Engineer: The target is a YlbF family regulator from Gemmatimonadota: MINEKALELGRLIGQTEDHKALQRAREALDEASEVRAQMQRIEVLSERIEQQVREQKDPPKELTDEYEQLLASIQAHPRYQQVVAAQANFEKLMLKVNEHIVQGMKQGAESPIIIPG

The starting nanobody, numbered sequentially, is: QVQLQESGGGLVQAGGSLTLSCAVSGLRLLILNMGWFRQAPGKEREFVAAIELLGGITYYTDSVKGRFTISRDNAKNTVFLQMNSLKPEDTAVYYCAAGLSPKYDPETLEERVLYWGQGTQVTVSS

Modelled complex:
């Protein structure tokens, strides 16, 4: 019963424009070949920086500078900006959903029987 | 130095809710992946949820899908785990985790964690 209602809620959330816009923005960002190349380079740099940190060394400045430059370039990308905006809208929706879940749990604690629809 | 500071743990009745938070300080600009792991008594630490900080894509282990939500604040200094419909099986020490990888990879996620929090106890009673 509770699992069925959770799936129903998930389907409704998935049908919202907020969720659809977020998914479209994420797909558009992933399709940008320049962002994919920058992401691949960041992954390589992250592995090298991680190795330095695990060895308790300061990573070379050149590595961290390139890492930060790539990150700044991705964050300035128009498709990344679209994801940020769409994510903010979806987070607002999920906050409202969570508020109603919490309210429902409070009502359930005061009333021990909920008749399924 | 990057430091992770968890809060929000505690004792709650089954069916209840808790919100965990993890505040990041130090060299935060290099962190691109954050998440939560948990370890129950006598068990191995297990993945719970993660968020890619570029793009905001989230991931969950199957046992928490639909009940737990990972999110971040507007300033991106804090990551949250909203836990609803808690079960006794969710009882564990919950650890905040952070790494530099821009993308989630389930095969390497735990090995790529670079910073761990101290852990916060969540106890769900019947």
């Amino acid at each position: 019963m509770i699992n069925e209602k959770a799936l129903e809620l998930g389907r409704l959330i998935g049908q919202t424009e907020d969720h659809k816009a977020l998914q479209r923005a994420r797909e558009a960002l992933d399709e940008a070949s320049e962002v994919r190349a920058q992401m691949q380079r960041i992954e390589v740099l992250s592995e090298r920086i991680e190795q330095q940190v695990r060895e308790q060394k300061d990573p070379p400045k050149e590595l961290t500078d390139e890492y930060e430059q790539l990150l700044a370039s991705i964050q300035a990308h128009p498709r990344y900006q679209q994801v940020v905006a769409a994510q903010a809208n979806f987070e607002k929706l999920m906050l409202k959903v969570n508020e109603h879940i919490v309210q429902g749990m409070k009502q359930g604690a005061e009333s021990p029987i909920i008749i399924p629809g | 130095q990057v430091q992770l500071q968890e809060s929000g743990g505690g004792l709650v009745q089954a069916g209840g809710s808790l919100t965990l938070s993890c505040a990041v300080s130090g060299l935060r600009l290099l962190i691109l992946n954050m998440g939560w792991f948990r370890q129950a008594p006598g068990k191995e630490r297990e993945f719970v949820a993660a968020i890619e900080l570029l793009g905001g894509i989230t991931y969950y282990t199957d046992s928490v899908k639909g009940r737990f939500t990972i999110s971040r604040d507007n300033a991106k200094n804090t990551v949250f785990l909203q836990m609803n419909s808690l079960k006794p099986e969710d009882t564990a020490v919950y650890y905040c985790a952070a790494g530099l990888s821009p993308k989630y990879d389930p095969e390497t996620l735990e090995e790529r964690v670079l910073y761990w929090g101290q852990g916060t106890q969540v106890t769900v009673s019947s």

Analyst: All structures and effects on binding here are computed from a model of the interface, and none is measured.

Engineer: The first round makes G55->L in the nanobody's CDR2. What happens?

Analyst: Predicted binding is stronger. Glycine only grazes the target's R26, Y80 and Q87, whereas leucine rests against Y80 and hydrogen-bonds to Q87 through its backbone. The added hydrophobic surface probably helps, although binder L54 loses touch with target L71 and Q75. This becomes the template.

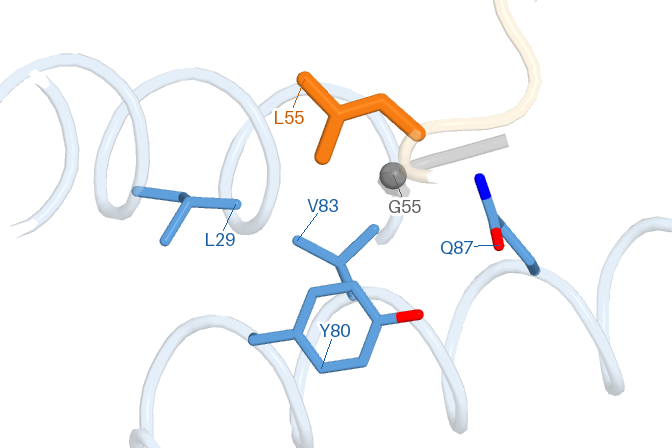
G55->L near target L29, Y80 and Q87, with the old side chain gray, the new one orange and target residues blue. The close-ups each come from a single predicted structure, whose polar contacts are dashed; the discussion ignores those that don't recur across predictions.

Engineer: What about L32->I in CDR1, L54->V in CDR2 and E111->H in CDR3?

Analyst: Predicted affinity falls. Position 32 keeps target L71 but loses Y67, and position 54 keeps I74 but loses M39 and Y80. H111 retains the backbone bond to target R54. Thinner hydrophobic packing is a plausible cause, and the template stays.

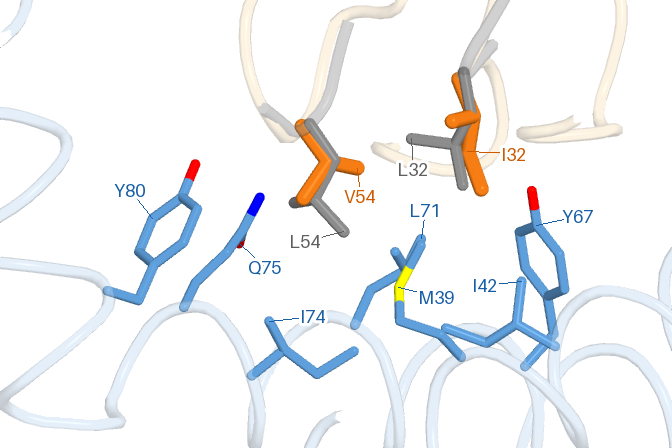
L54->V and L32->I beside target M39, Y67, L71, I74 and Y80.

Engineer: And L30->I in CDR1, with S101->H and L114->R in CDR3?

Analyst: Predicted binding is much weaker, and the model cannot place the nanobody reliably. In the template, L30 meets target Y67 and L71, S101 hydrogen-bonds to E43, and L114 lies across E50, V53 and R54. Any of these could be disrupted, so no single substitution takes the blame.

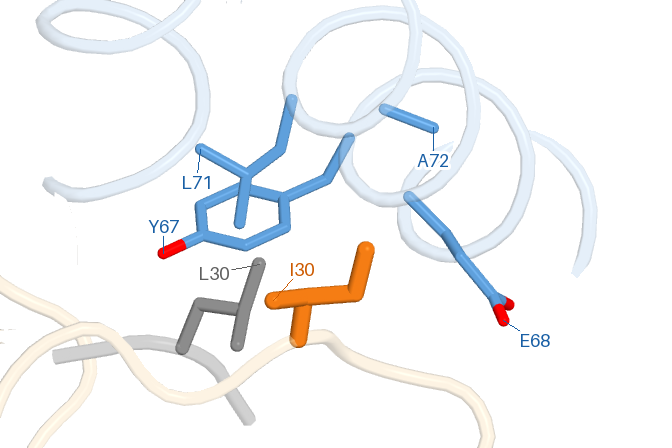
L30->I near target Y67, E68 and L71.

Engineer: How do L54->A, G56->Y and L114->W fare?

Analyst: They are expected to reduce affinity. In CDR2, Y56 reaches target Y80, V84 and Q87, which glycine scarcely did, and its backbone bonds to R26. But A54 keeps only M39, W114 keeps only E50, and the nanobody shifts. The new contacts apparently fail to repay what the leucines supplied.

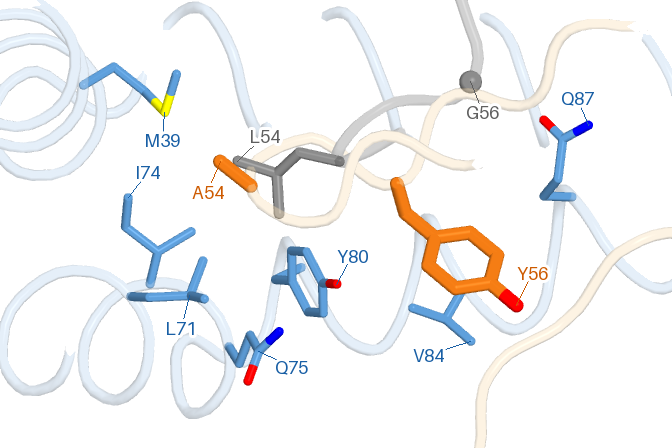
L54->A and G56->Y among target M39, I74, Y80, V84 and Q87.

Engineer: Next come E52->S in CDR2, L54->F and L114->A.

Analyst: Predicted binding is reduced. Position 52 makes no lasting contact either way, and F54 keeps leucine's partners while adding target L71. A114, however, merely brushes E50 and V53 and loses R54. That lost cover may be the cost, though the ring at 54 could also fit less well.

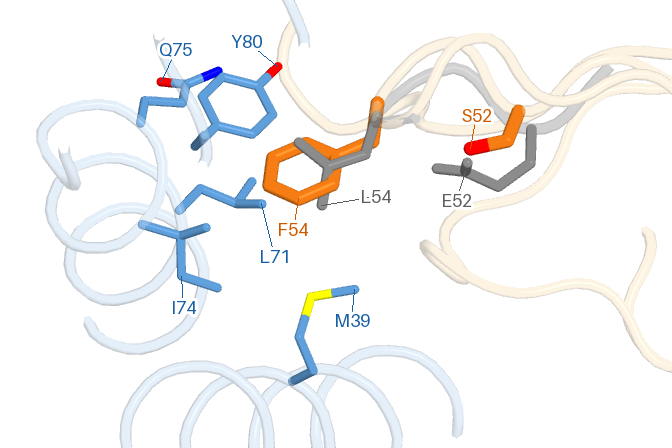
L54->F and E52->S, with target M39, L71, I74 and Y80.

Engineer: What do L32->W, L55->Q and S101->R do?

Analyst: Together they are predicted to be harmful. W32 trades target Y67 for M39 and I42, while Q55 leaves Y80 and Q87 for R26, L29 and D30. R101 forms a salt bridge with target E50, but binder R112 loses its own bridge there and its bond to S46. The arginines may be competing for the same acidic patch.

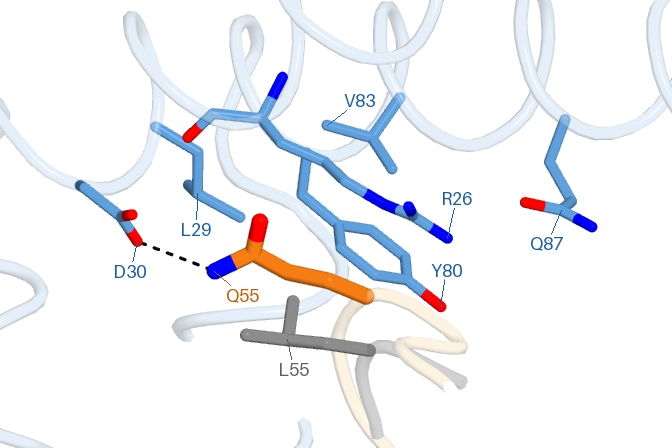
L55->Q near target R26, L29, D30 and Y80.

Engineer: Suppose CDR3 takes L100->K and R112->K.

Analyst: Predicted affinity drops sharply, with no dependable binding arrangement. L100 normally nestles against target S46, I49, E50 and Y67, where a charged amine could be costly to bury. R112 bridges to E43, E47 and E50 and hydrogen-bonds to S46. Lysine keeps that charge but lacks arginine's broad bonding head. Either change could be responsible.

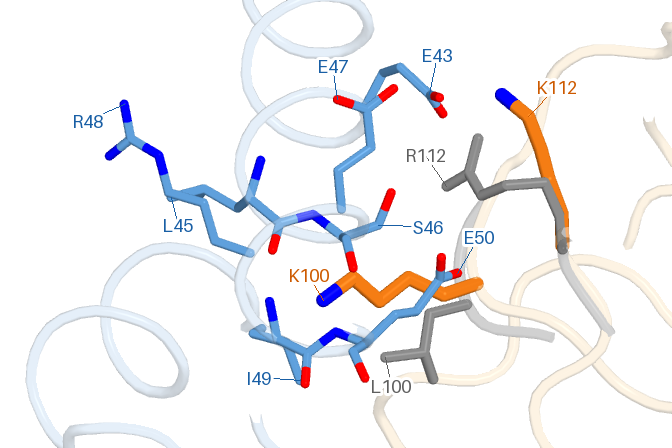
L100->K and R112->K, laid onto the template's pose, near target E43, S46, E47, I49 and E50.

Engineer: What does L54->V do alone?

Analyst: Predicted binding is weaker. Valine still touches target M39 and Y80 and keeps the backbone bond to Y80, but it no longer reaches I74. With nothing else changed, this suggests that the hydrophobic site needs leucine's extra length.

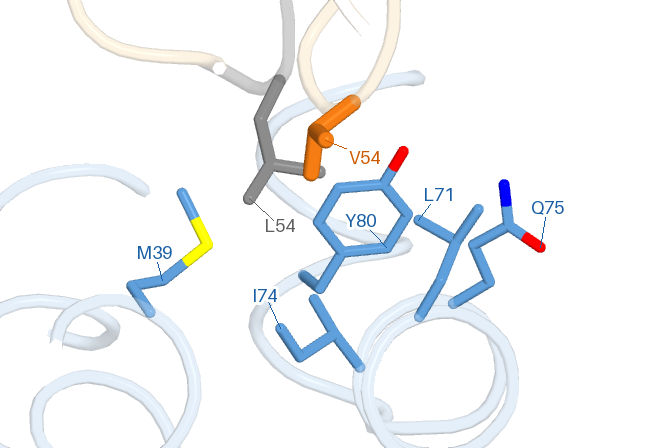
L54->V facing target M39, I74 and Y80.

Engineer: Now there are tyrosines in each loop: R28->Y, L54->Y and L100->Y.

Analyst: Predicted binding is greatly reduced, and no trustworthy complex emerges. R28 only skims target E68 in the template, while L54 and L100 occupy largely hydrophobic sites. Bulky rings with hydroxyls may suit those sites poorly, but this round cannot separate the effects.

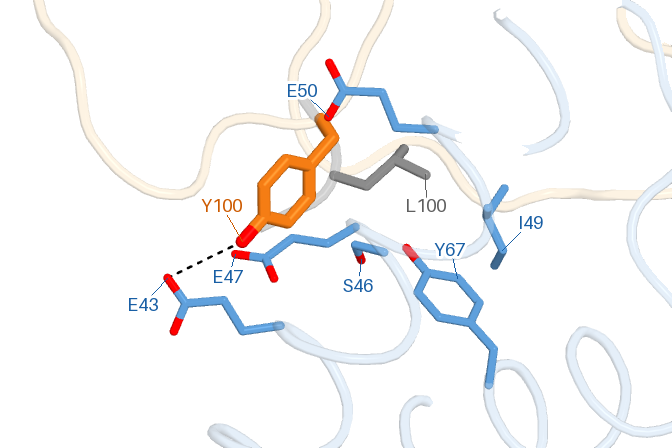
L100->Y near target S46, I49, E50 and Y67.

Engineer: And R28->Y paired with L54->V?

Analyst: The pair is expected to reduce affinity severely, again leaving the placement uncertain. L54->V alone costs less and still docks, which implicates R28->Y, at least in this combination. Arginine's faint contact with target E68 hardly explains that, so its charge or its influence on CDR1's shape may matter.

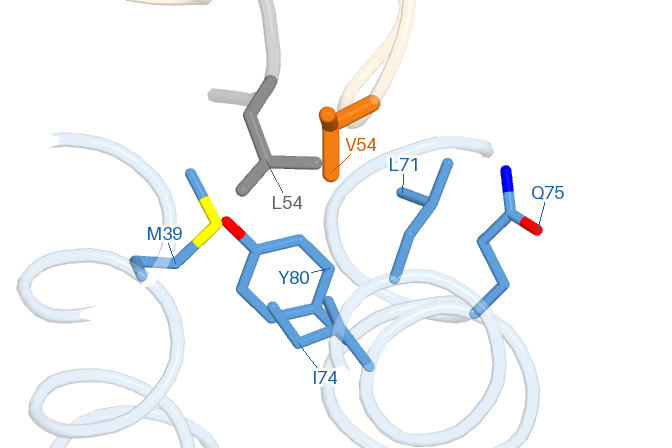
L54->V, made alongside R28->Y, near target M39, I74 and Y80.

Engineer: What about I57->L in CDR2, with K103->Y and L109->I in CDR3?

Analyst: Predicted affinity rises. L57 settles against target R26, where isoleucine had no stable contact in the template. Y103 keeps lysine's contact with E43, adds M39 and hydrogen-bonds to the backbone of Q40, a mixed surface that suits a ring with a polar tip. Position 109 remains uninvolved. The credit cannot be divided, and the whole set enters the template.

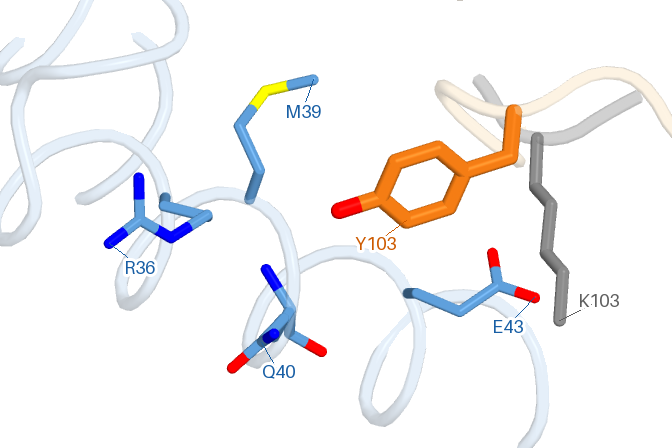
K103->Y beside target R36, M39, Q40 and E43.

Engineer: On that template, how do L30->I, E52->N and G56->L fare?

Analyst: Predicted binding is improved. L56 keeps glycine's backbone bond to target R26 and adds packing against V84 and Q87, plausibly covering unused surface. I30 retains the backbone bond to Y67 and contact with E68, exchanging packing with T64 and Y67 for L71. N52, like the glutamate, has no regular partner. All are carried forward, so isoleucine at 30 is acceptable here despite its part in the third round.

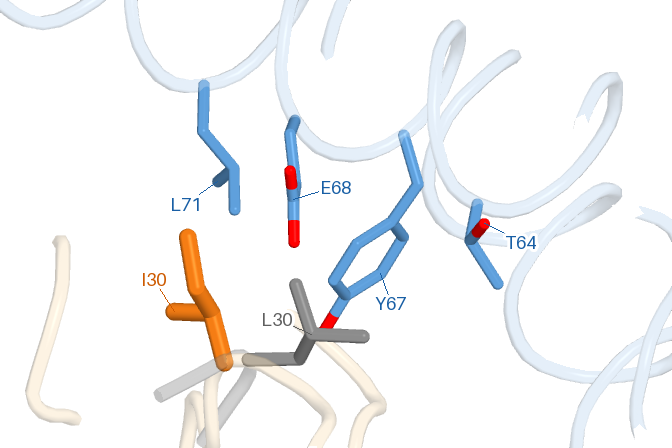
L30->I among target T64, Y67, E68 and L71.

Engineer: Next are Y104->V and V113->M, both in CDR3.

Analyst: They are expected to enhance affinity, and both join the template. The contacts don't explain why. Position 104 has no consistent contact before or after, and M113 makes the same backbone bond to target R54 as valine. Binder L29 even loses target I49, and Y103 its bond to Q40. An effect on loop shape is possible.

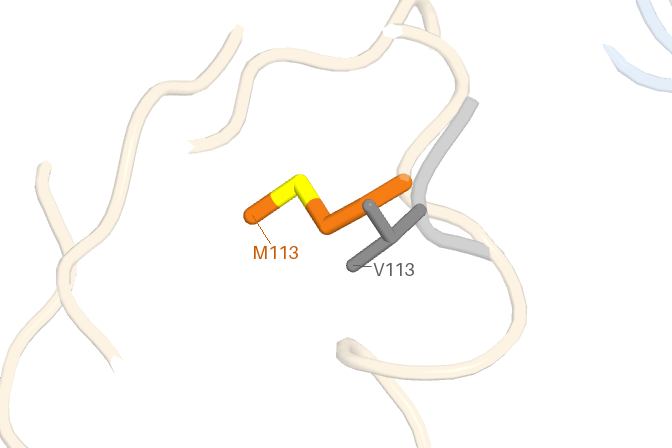
V113->M, with no target residue close enough to be drawn.

Engineer: What does L32->F do by itself?

Analyst: Predicted binding is far weaker. Phenylalanine touches target Y67 and L71 just as leucine does, and the only loss is binder L55's backbone bond to target R26. That seems too little for so large a drop. Perhaps the site is sensitive to shape and the rigid ring disturbs the neighbouring loops.

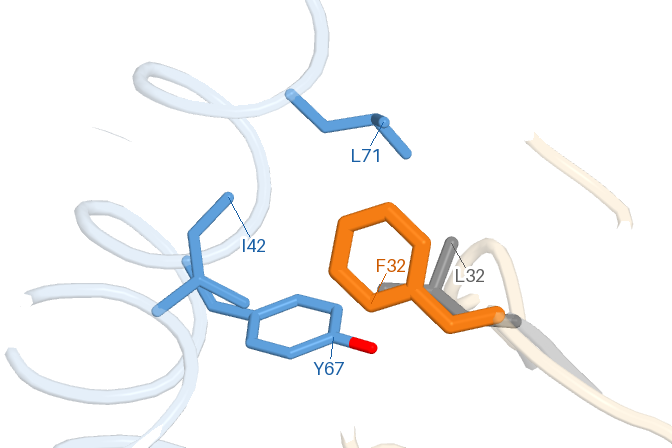
L32->F near target I42, Y67 and L71.

Engineer: And L57->E?

Analyst: Predicted binding is essentially unchanged. Glutamate still lies against target R26 and adds a salt bridge to it, while binder L54 loses target M39. An exposed charge pair may gain little over contact with water, or the changes may cancel. The template keeps leucine.

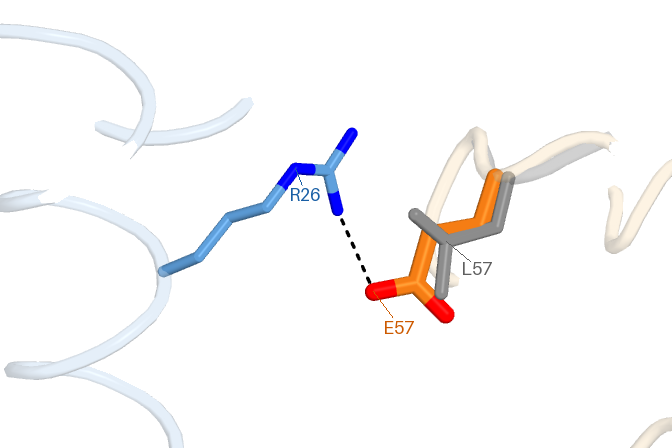
L57->E beside target R26.

Engineer: What comes of I30->F, L32->F and R112->Y?

Analyst: Predicted affinity falls steeply. F30 loses target E68, while F32 spreads onto M39 and I42. Y112 gives up arginine's salt bridges to E43, E47 and E50 and its bond to S46, and hardly engages the target. Leaving those acids unpaired is probably costly, but L32->F alone already causes a large predicted loss.

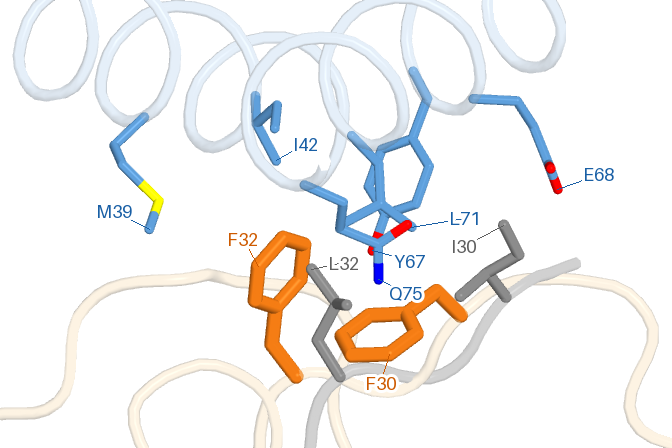
L32->F and I30->F near target M39, I42, Y67, E68 and L71.

Engineer: How about L29->Y in CDR1, with L54->F and L55->D?

Analyst: The set is predicted to be very harmful. Y29 adds target I49 and E68 to T64, but F54 gains I42 at the expense of Y80, and D55 loses M39. Binder L56 and S101 also lose their hydrogen bonds to target R26 and E43. A ring and a charge together may unsettle CDR2's hydrophobic fit.

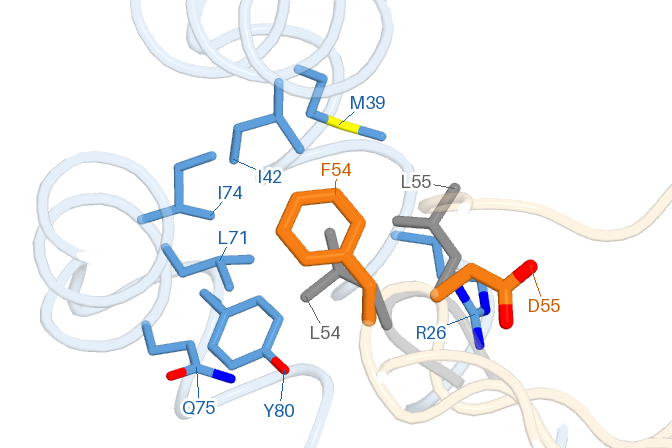
L54->F and L55->D among target R26, M39, I42, I74 and Y80.

Engineer: And L32->P with L114->F?

Analyst: Predicted binding is reduced. F114 keeps leucine's contacts with target E50, V53 and R54, but P32 loses L71 and only grazes Y67. Binder I30 and L54 also lose their backbone bonds to target Y67 and Y80. Proline, being short and restrictive to the backbone, is the likelier cause, though it is not tested alone.

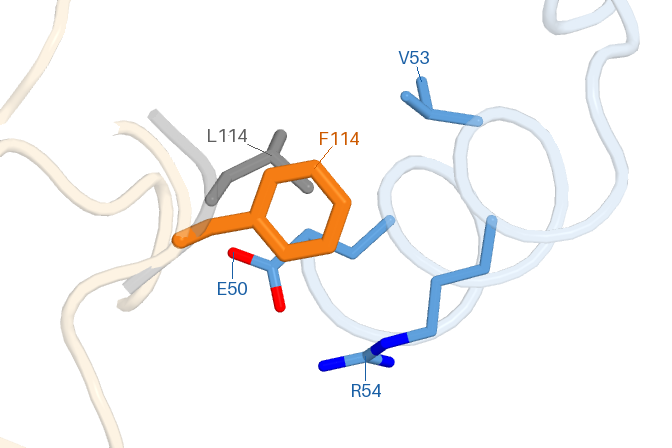
L114->F against target E50, V53 and R54.

Engineer: Which design is best overall?

Analyst: The template from round thirteen, with a confidently modelled interface and much stronger predicted binding than the start. It carries L30->I, E52->N, G55->L, G56->L, I57->L, K103->Y, Y104->V, L109->I and V113->M: QVQLQESGGGLVQAGGSLTLSCAVSGLRLIILNMGWFRQAPGKEREFVAAINLLLLLTYYTDSVKGRFTISRDNAKNTVFLQMNSLKPEDTAVYYCAAGLSPYVDPETIEERMLYWGQGTQVTVSS

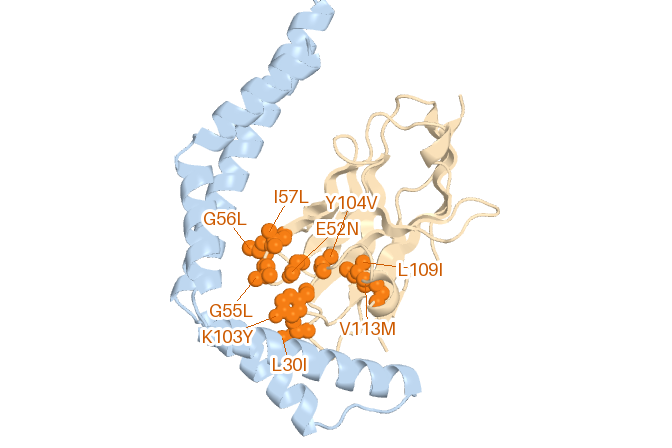
The final complex, with the target pale blue, the binder pale orange and side chains that differ from the start as orange spheres.

Engineer: So what does this target want from a binder?

Analyst: The predictions favor medium-sized aliphatic side chains across its helical face. Binder L32 meets target Y67 and L71, and L54 meets M39, L71, I74 and Y80. Both are supported by substitutions made alone. Leucine or isoleucine at 30 bonds to Y67 through its backbone, L100 sits against S46, I49 and Y67, and L114 covers E50, V53 and R54.

For the target's acidic E43, E47 and E50, they favor binder R112, with S101 also bonding to E43. Leucines in place of the glycines at 55 and 56 extend the interface, and Y103 spans target M39 and E43, although only G55->L is isolated. Position 57 accepts leucine or glutamate beside target R26.

They argue against shortening L54 or placing phenylalanine at 32. With less certainty, because the substitutions come in groups, they also disfavor tyrosine at 28, polar residues at 55, and replacing L100, S101, R112 or L114. Extra contacts or a new salt bridge do not by themselves ensure stronger predicted binding.